Student: What is the target?

Tutor: It is the ferrous iron-binding region of desulfoferrodoxin.

Student: Here are the sequences, with a 64-residue minibinder as our first parent.

Target: MLSETIKSGDWKGEKHVPVIEYKKDGDMIEVEVSVGKEVPHPNTPEHHIAWIELYFKPEDGGFPIMVGRVAFTSHSAPITEPKAKFYFKCEKKGKLMALSYCNIHGLWQNEVDVE

Starting binder: MDDDADNQANQDLLRRIHQLFAKGQRGDGEGAVEEFIQALEALLAETDNEFQRQFVLFFIRLVS

Computed backbone of the complex, before any changes:
Amino acid sequence: MLSETIKSGDWKGEKHVPVIEYKKDGDMIEVEVSVGKEVPHPNTPEHHIAWIELYFKPEDGGFPIMVGRVAFTSHSAPITEPKAKFYFKCEKKGKLMALSYCNIHGLWQNEVDVE
Amino acid sequence: MDDDADNQANQDLLRRIHQLFAKGQRGDGEGAVEEFIQALEALLAETDNEFQRQFVLFFIRLVS
Repeated sequence: MLSETIKSGDWKGEKHVPVIEYKKDGDMIEVEVSVGKEVPHPNTPEHHIAWIELYFKPEDGGFPIMVGRVAFTSHSAPITEPKAKFYFKCEKKGKLMALSYCNIHGLWQNEVDVE
Repeated sequence: MDDDADNQANQDLLRRIHQLFAKGQRGDGEGAVEEFIQALEALLAETDNEFQRQFVLFFIRLVS
């Protein structure tokens, strides 16, 4: 069922919200953050995703860490794509939270639980 | 771009939050979270722009 406030194929949301995917190998956590995975975002000097940030909040209430930040700096030839992989070690469960920034449409966010 | 001033203001706010976040990350556990939240609540109280409020709210949720 489509959201009552979001039309089928609400391309603004789907283009901008960072998609967070992770996998664990022991205490190593590999995270891919991508923007425009399902519905591509423009990538031109005039309209692009400028950067992403990834944070991890451990469930025990400790202060979160910034796992990383990646700036996407070339929007013609050659072109930087709005995706990156991050790696960190943690045995705790918690929450991954991401920001993405579009130079036209501003800040977008997403989060996923890490079990 | 005609909205470059808003984008710059958003980036400036994020930079301020990053500085507070780095201080909190260097701090001691529970006290660091409370100090960070208090600083962000003060920023939220002075922030009327909806995108800027979302920046601040994201970080409050992050540490909460």

Where does the binder sit?

Tutor: Its three helices lie against the target's strands, around Trp51, Tyr55, Met97 and Tyr101, and beside two target loops, Gly61 to Pro64 and Asn103 to Gly106. All structures and effects here are predictions from a model, with no experimental test behind them.

Student: What does p.His18Trp do in the binder's first helix?

Tutor: The mutant is predicted to bind more weakly. His18 hydrogen-bonds to the target's Glu53 and rests against Met66. Tryptophan keeps only the Met66 contact. The lost polar partnership probably outweighs the new contacts that binder Phe51 makes with target Tyr101 and Leu107.

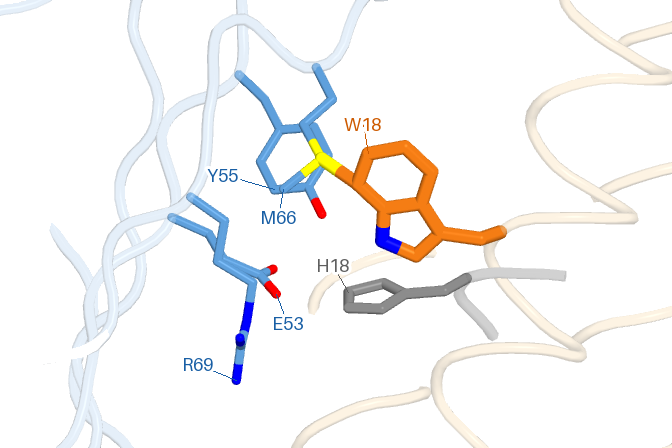
The p.His18Trp edit near target Glu53, Tyr55, Met66 and Arg69, with the old side chain gray, the new one orange and target residues blue. Here and below, any dashes link polar atoms that lie close in one sampled model; the discussion ignores those that don't recur across predictions.

Student: And p.Asn10Tyr/p.Ala32Gly?

Tutor: Predicted binding is weaker. In helix 1, Asn10 only grazes target Tyr101, whereas tyrosine leans on Trp51. In helix 2, glycine gives up alanine's faint contact with target Phe63. Glycine can also destabilize a helix, but the two edits' effects cannot be separated.

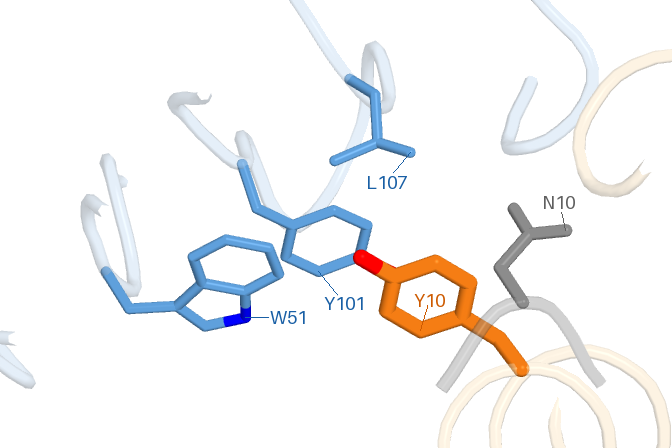
The p.Asn10Tyr edit with target Trp51, Tyr101 and Leu107.

Student: What about p.Phe21Ser, in helix 1?

Tutor: This mutant is predicted to bind far more weakly, and it cannot be placed reliably on the target. Phe21 nestles among the target's Tyr55, Phe63, Pro64, Ile65 and Met66. A small, polar serine presumably leaves that hydrophobic patch without its anchor.

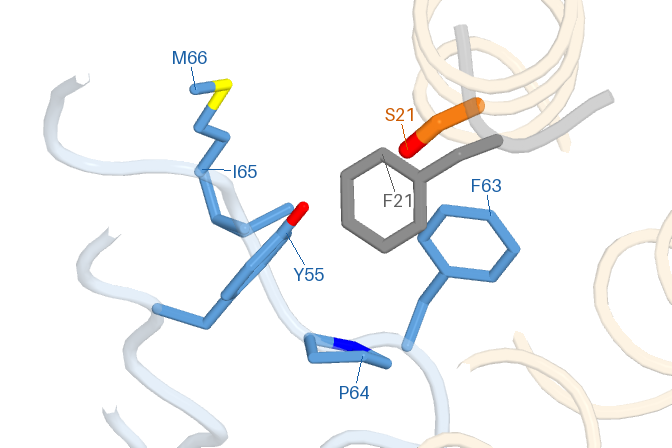
The p.Phe21Ser edit with target Tyr55, Phe63, Pro64, Ile65 and Met66.

Student: How does p.Arg61Val fare in helix 3?

Tutor: Predicted binding is about the same, so the parent stays. Arg61 lies against target Met97, hydrogen-bonds to Gln109 and forms a salt bridge with Glu111, while valine makes no lasting contact. Perhaps those polar interactions barely repay the cost of displacing water.

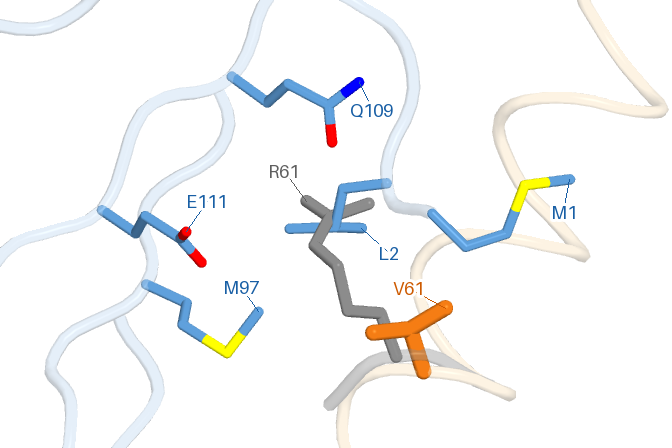
The p.Arg61Val edit with target Met1, Leu2, Met97, Gln109 and Glu111.

Student: What happens with p.Phe21Trp?

Tutor: It is predicted to bind more weakly. Tryptophan retains the target's Tyr55, Phe63, Pro64 and Ile65 but loses Met66. Binder Gln25 also leaves Ile65, although Arg61 gains a backbone hydrogen bond to target Lys57. Together with the serine result, this suggests a patch that fits phenylalanine's size and shape.

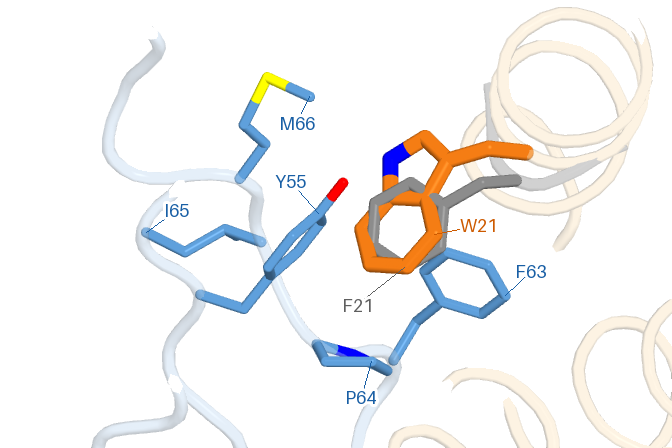
The p.Phe21Trp edit with target Tyr55, Phe63, Pro64, Ile65 and Met66.

Student: And p.Gly24Ala/p.Val33Arg?

Tutor: The pair is predicted to bind more tightly and becomes the parent. In helix 1, alanine's methyl group meets target Phe63, which glycine hardly reached. In helix 2, arginine preserves valine's contact with Phe63 and adds a hydrogen bond to the backbone of target Gly61. Binder Arg61 also gains the Lys57 bond, while Gln25 leaves Ile65. A closer grip on this loop plausibly helps, but neither edit can take the credit alone.

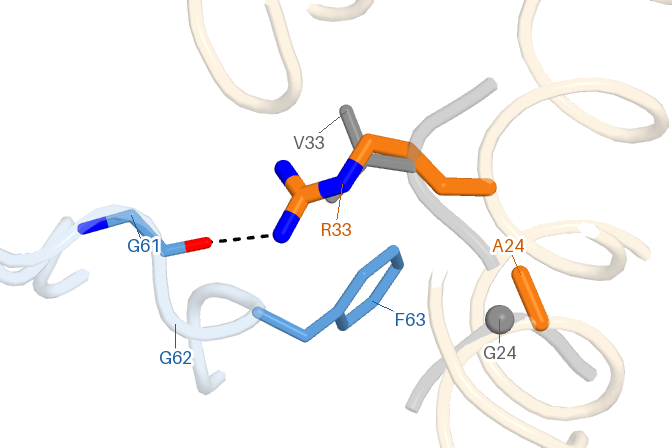
The p.Gly24Ala/p.Val33Arg edits with target Gly61, Gly62 and Phe63.

Student: What does p.Leu62Ile do in helix 3?

Tutor: It weakens predicted binding. Both isomers touch the target's Tyr55, Pro64 and Met97. Ile62 gains a backbone hydrogen bond to Lys57, but binder Arg61 loses its own, and Arg33 comes off target Phe63. With small gains elsewhere too, the contacts give no clear explanation. Isoleucine's branching near the backbone may suit this helix less well.

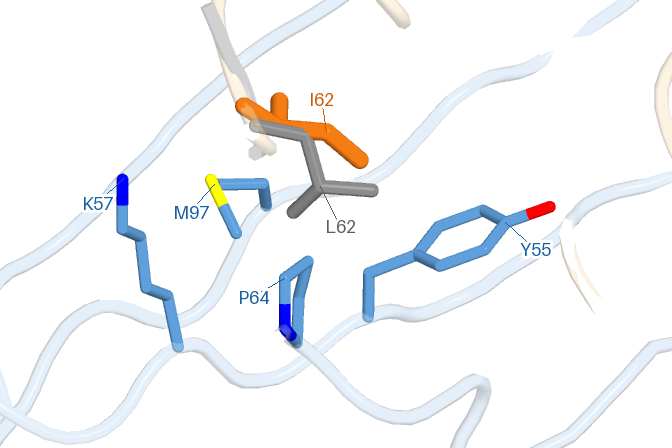
The p.Leu62Ile edit with target Tyr55, Lys57, Pro64 and Met97.

Student: What about p.Asp2Leu, in the binder's N-terminal tail?

Tutor: This mutant is predicted to bind far more tightly, and it is the new parent. Aspartate has no stable partner, whereas leucine settles against the target's Tyr101, Asn103 and Ile104, and its backbone hydrogen-bonds to that of Ile104. Binder Phe55 now reaches Tyr101 too. Replacing a charge with a hydrophobic group seems to let the tail dock on this loop and extend the interface.

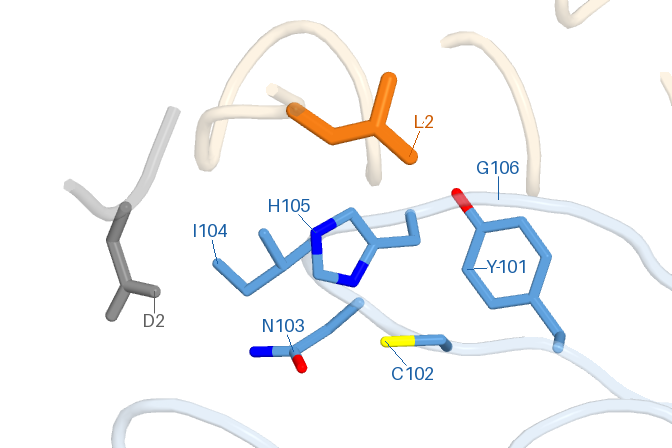
The p.Asp2Leu edit, with the old binder laid onto the new pose, beside target Tyr101, Cys102, Asn103, Ile104, His105 and Gly106.

Student: And p.Gln25Gly, in helix 1?

Tutor: Predicted binding hardly changes, and we keep the parent. Gln25 rests on target Phe63, which glycine only brushes, and binder Phe36 loses that ring as well. These contacts appear to be dispensable here.

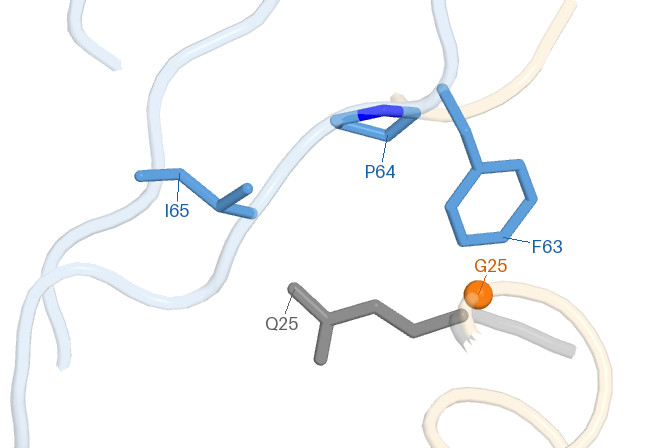
The p.Gln25Gly edit with target Phe63, Pro64 and Ile65.

Student: How does p.Ala24Trp compare?

Tutor: It is predicted to bind more weakly. Alanine touches target Phe63, and tryptophan reaches both Phe63 and Pro64. However, the binder's Phe21, Phe36 and Val63 all lose their hold on Phe63. The bulky ring probably gains its contact by crowding out its neighbors.

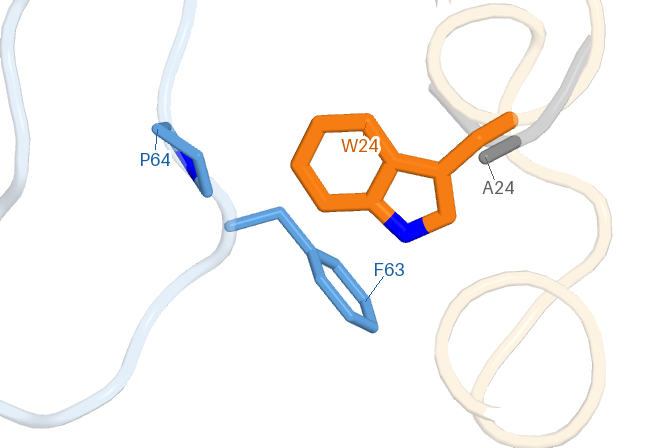
The p.Ala24Trp edit with target Phe63 and Pro64.

Student: What about p.Arg33Glu/p.Phe36Trp, both in helix 2?

Tutor: Much weaker binding is predicted. Glutamate only skims the target's Gly61 to Phe63, losing arginine's hydrogen bond to Gly61 and its packing on Phe63. Trp36 touches Phe63 just as phenylalanine does. A carboxylate cannot donate a hydrogen bond to a backbone carbonyl, which may explain the drop, but the larger ring could share the blame.

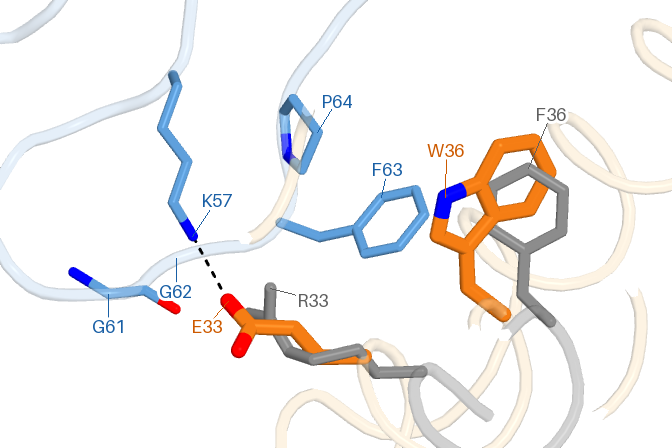
The p.Arg33Glu/p.Phe36Trp edits with target Lys57, Gly61, Gly62, Phe63 and Pro64.

Student: And p.Phe51Val, in helix 3?

Tutor: The mutant is predicted to bind more tightly, so it takes over as parent. Phenylalanine presses on target Gly106, while valine merely brushes Tyr101 and Leu107. The contacts do not explain the gain. Possibly a smaller side chain leaves more room at the loop where the binder's tail now docks.

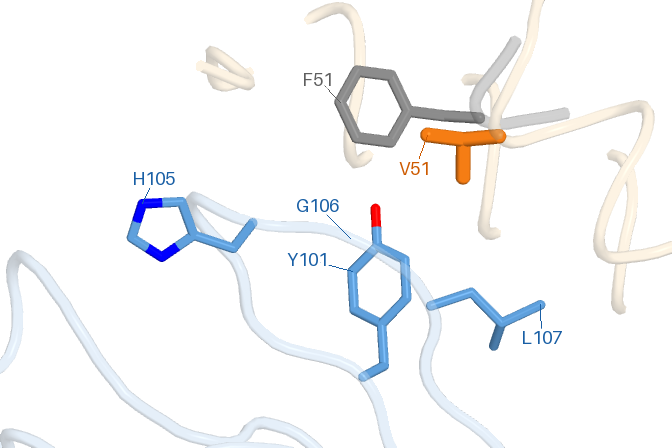
The p.Phe51Val edit with target Tyr101, His105, Gly106 and Leu107.

Student: What does p.Gln19Arg do?

Tutor: It is predicted to bind about as tightly as the parent and is not kept. Neither side chain at this helix 1 position engages the target, so the added charge has no evident partner.

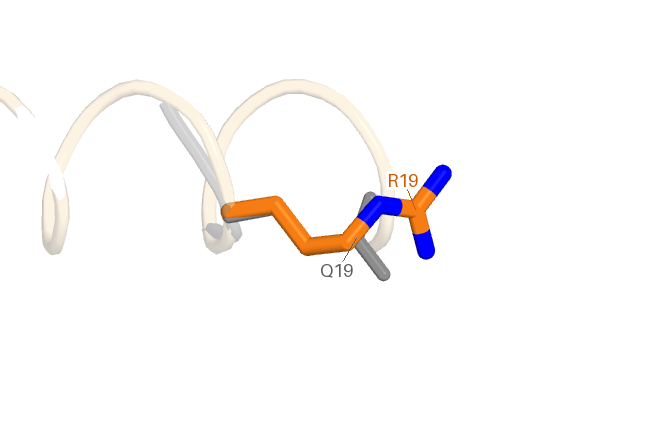
The p.Gln19Arg edit, with no target residue close enough to draw.

Student: And p.Gly31Ala/p.Leu44Arg?

Tutor: Predicted binding is essentially unchanged, so the parent stands. Both positions are in helix 2, and neither makes a sustained contact with the target before or after.

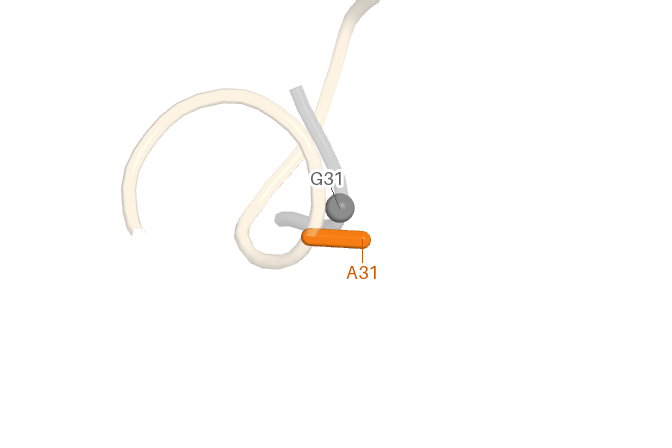
The p.Gly31Ala edit, with no target residue in range.

Student: What about p.Gly29Thr?

Tutor: It makes little difference to predicted binding and is not carried forward. In this loop between the binder's first two helices, neither glycine nor threonine holds on to the target.

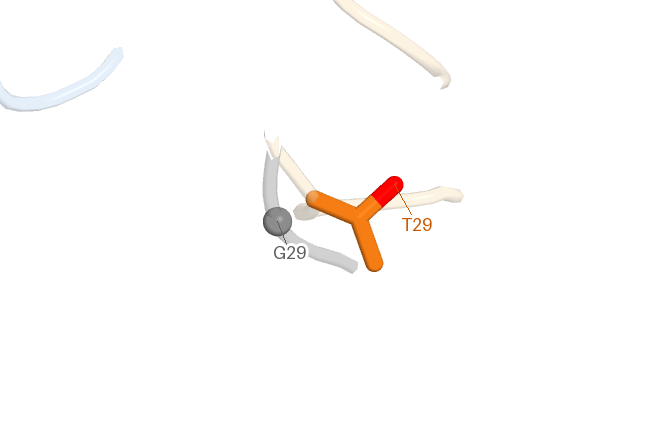
The p.Gly29Thr edit, with no target residue near enough to show.

Student: How does p.Arg15Ala fare?

Tutor: The mutant is predicted to bind much like the parent, which we retain. Arg15 in helix 1 has no regular partner on the target, so trimming it removes nothing from the interface.

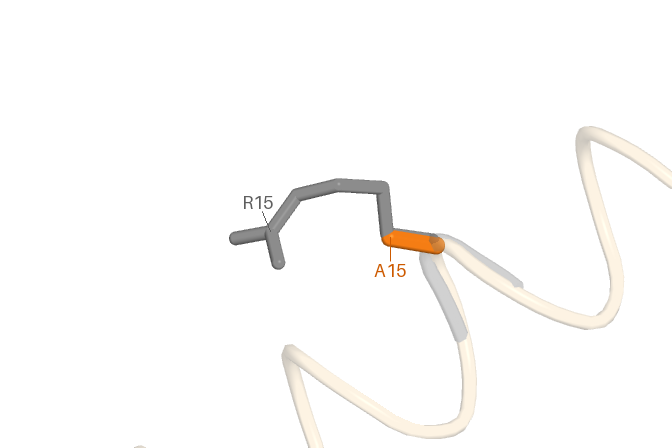
The p.Arg15Ala edit, with no target residue nearby to draw.

Student: And p.Gln54Met, in helix 3?

Tutor: Predicted binding stays about level, and the parent remains. Methionine lies against target Leu107, which glutamine scarcely reaches. That hydrophobic pairing is chemically reasonable but apparently too peripheral to matter.

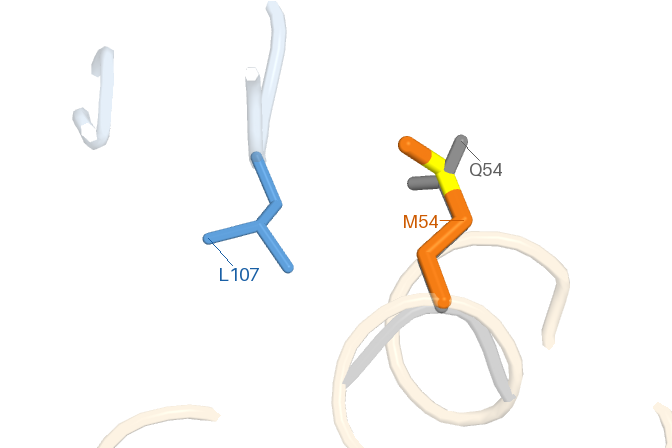
The p.Gln54Met edit with target Leu107.

Student: Which design is best overall?

Tutor: The one carrying p.Asp2Leu/p.Gly24Ala/p.Val33Arg/p.Phe51Val. It is predicted to bind far more tightly than the starting design, with a confidently modelled interface.

Final binder: MLDDADNQANQDLLRRIHQLFAKAQRGDGEGAREEFIQALEALLAETDNEVQRQFVLFFIRLVS

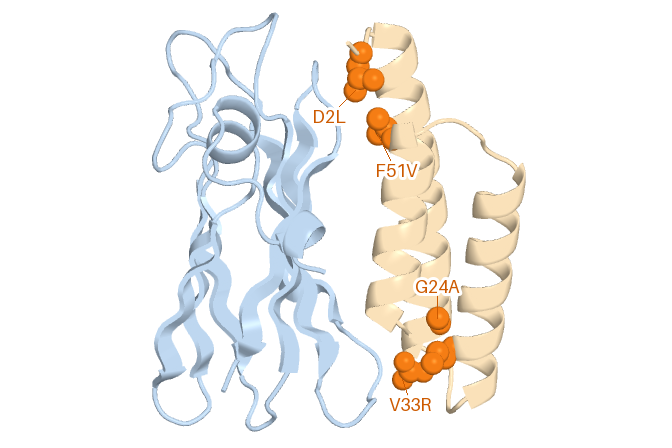
The whole final complex, with the target pale blue, the binder pale orange and side chains that differ from the start as orange spheres.

Student: So what does this target want from a binder?

Tutor: The predictions favor a hydrophobic center held at both flanking loops. In the center, binder Phe21 fits the patch around target Tyr55 and Phe63, Leu62 covers Pro64 and Met97, and His18 offers a hydrogen bond to Glu53. Binder Phe55, Phe58 and Phe59 add aromatic packing across the strands, though no edit probes them.

At one loop, the predictions favor hydrophobic Leu2 against target Ile104, with the smaller valine at binder position 51. At the other, they favor small Ala24 together with Arg33, which donates a hydrogen bond to target Gly61.

They disfavor tryptophan at binder positions 18, 21 and 24, serine at 21, isoleucine at 62 and aspartate at 2, as well as the pairs Tyr10 with Gly32 and Glu33 with Trp36. Edits away from the interface change little, and even the salt bridge from binder Arg61 appears optional.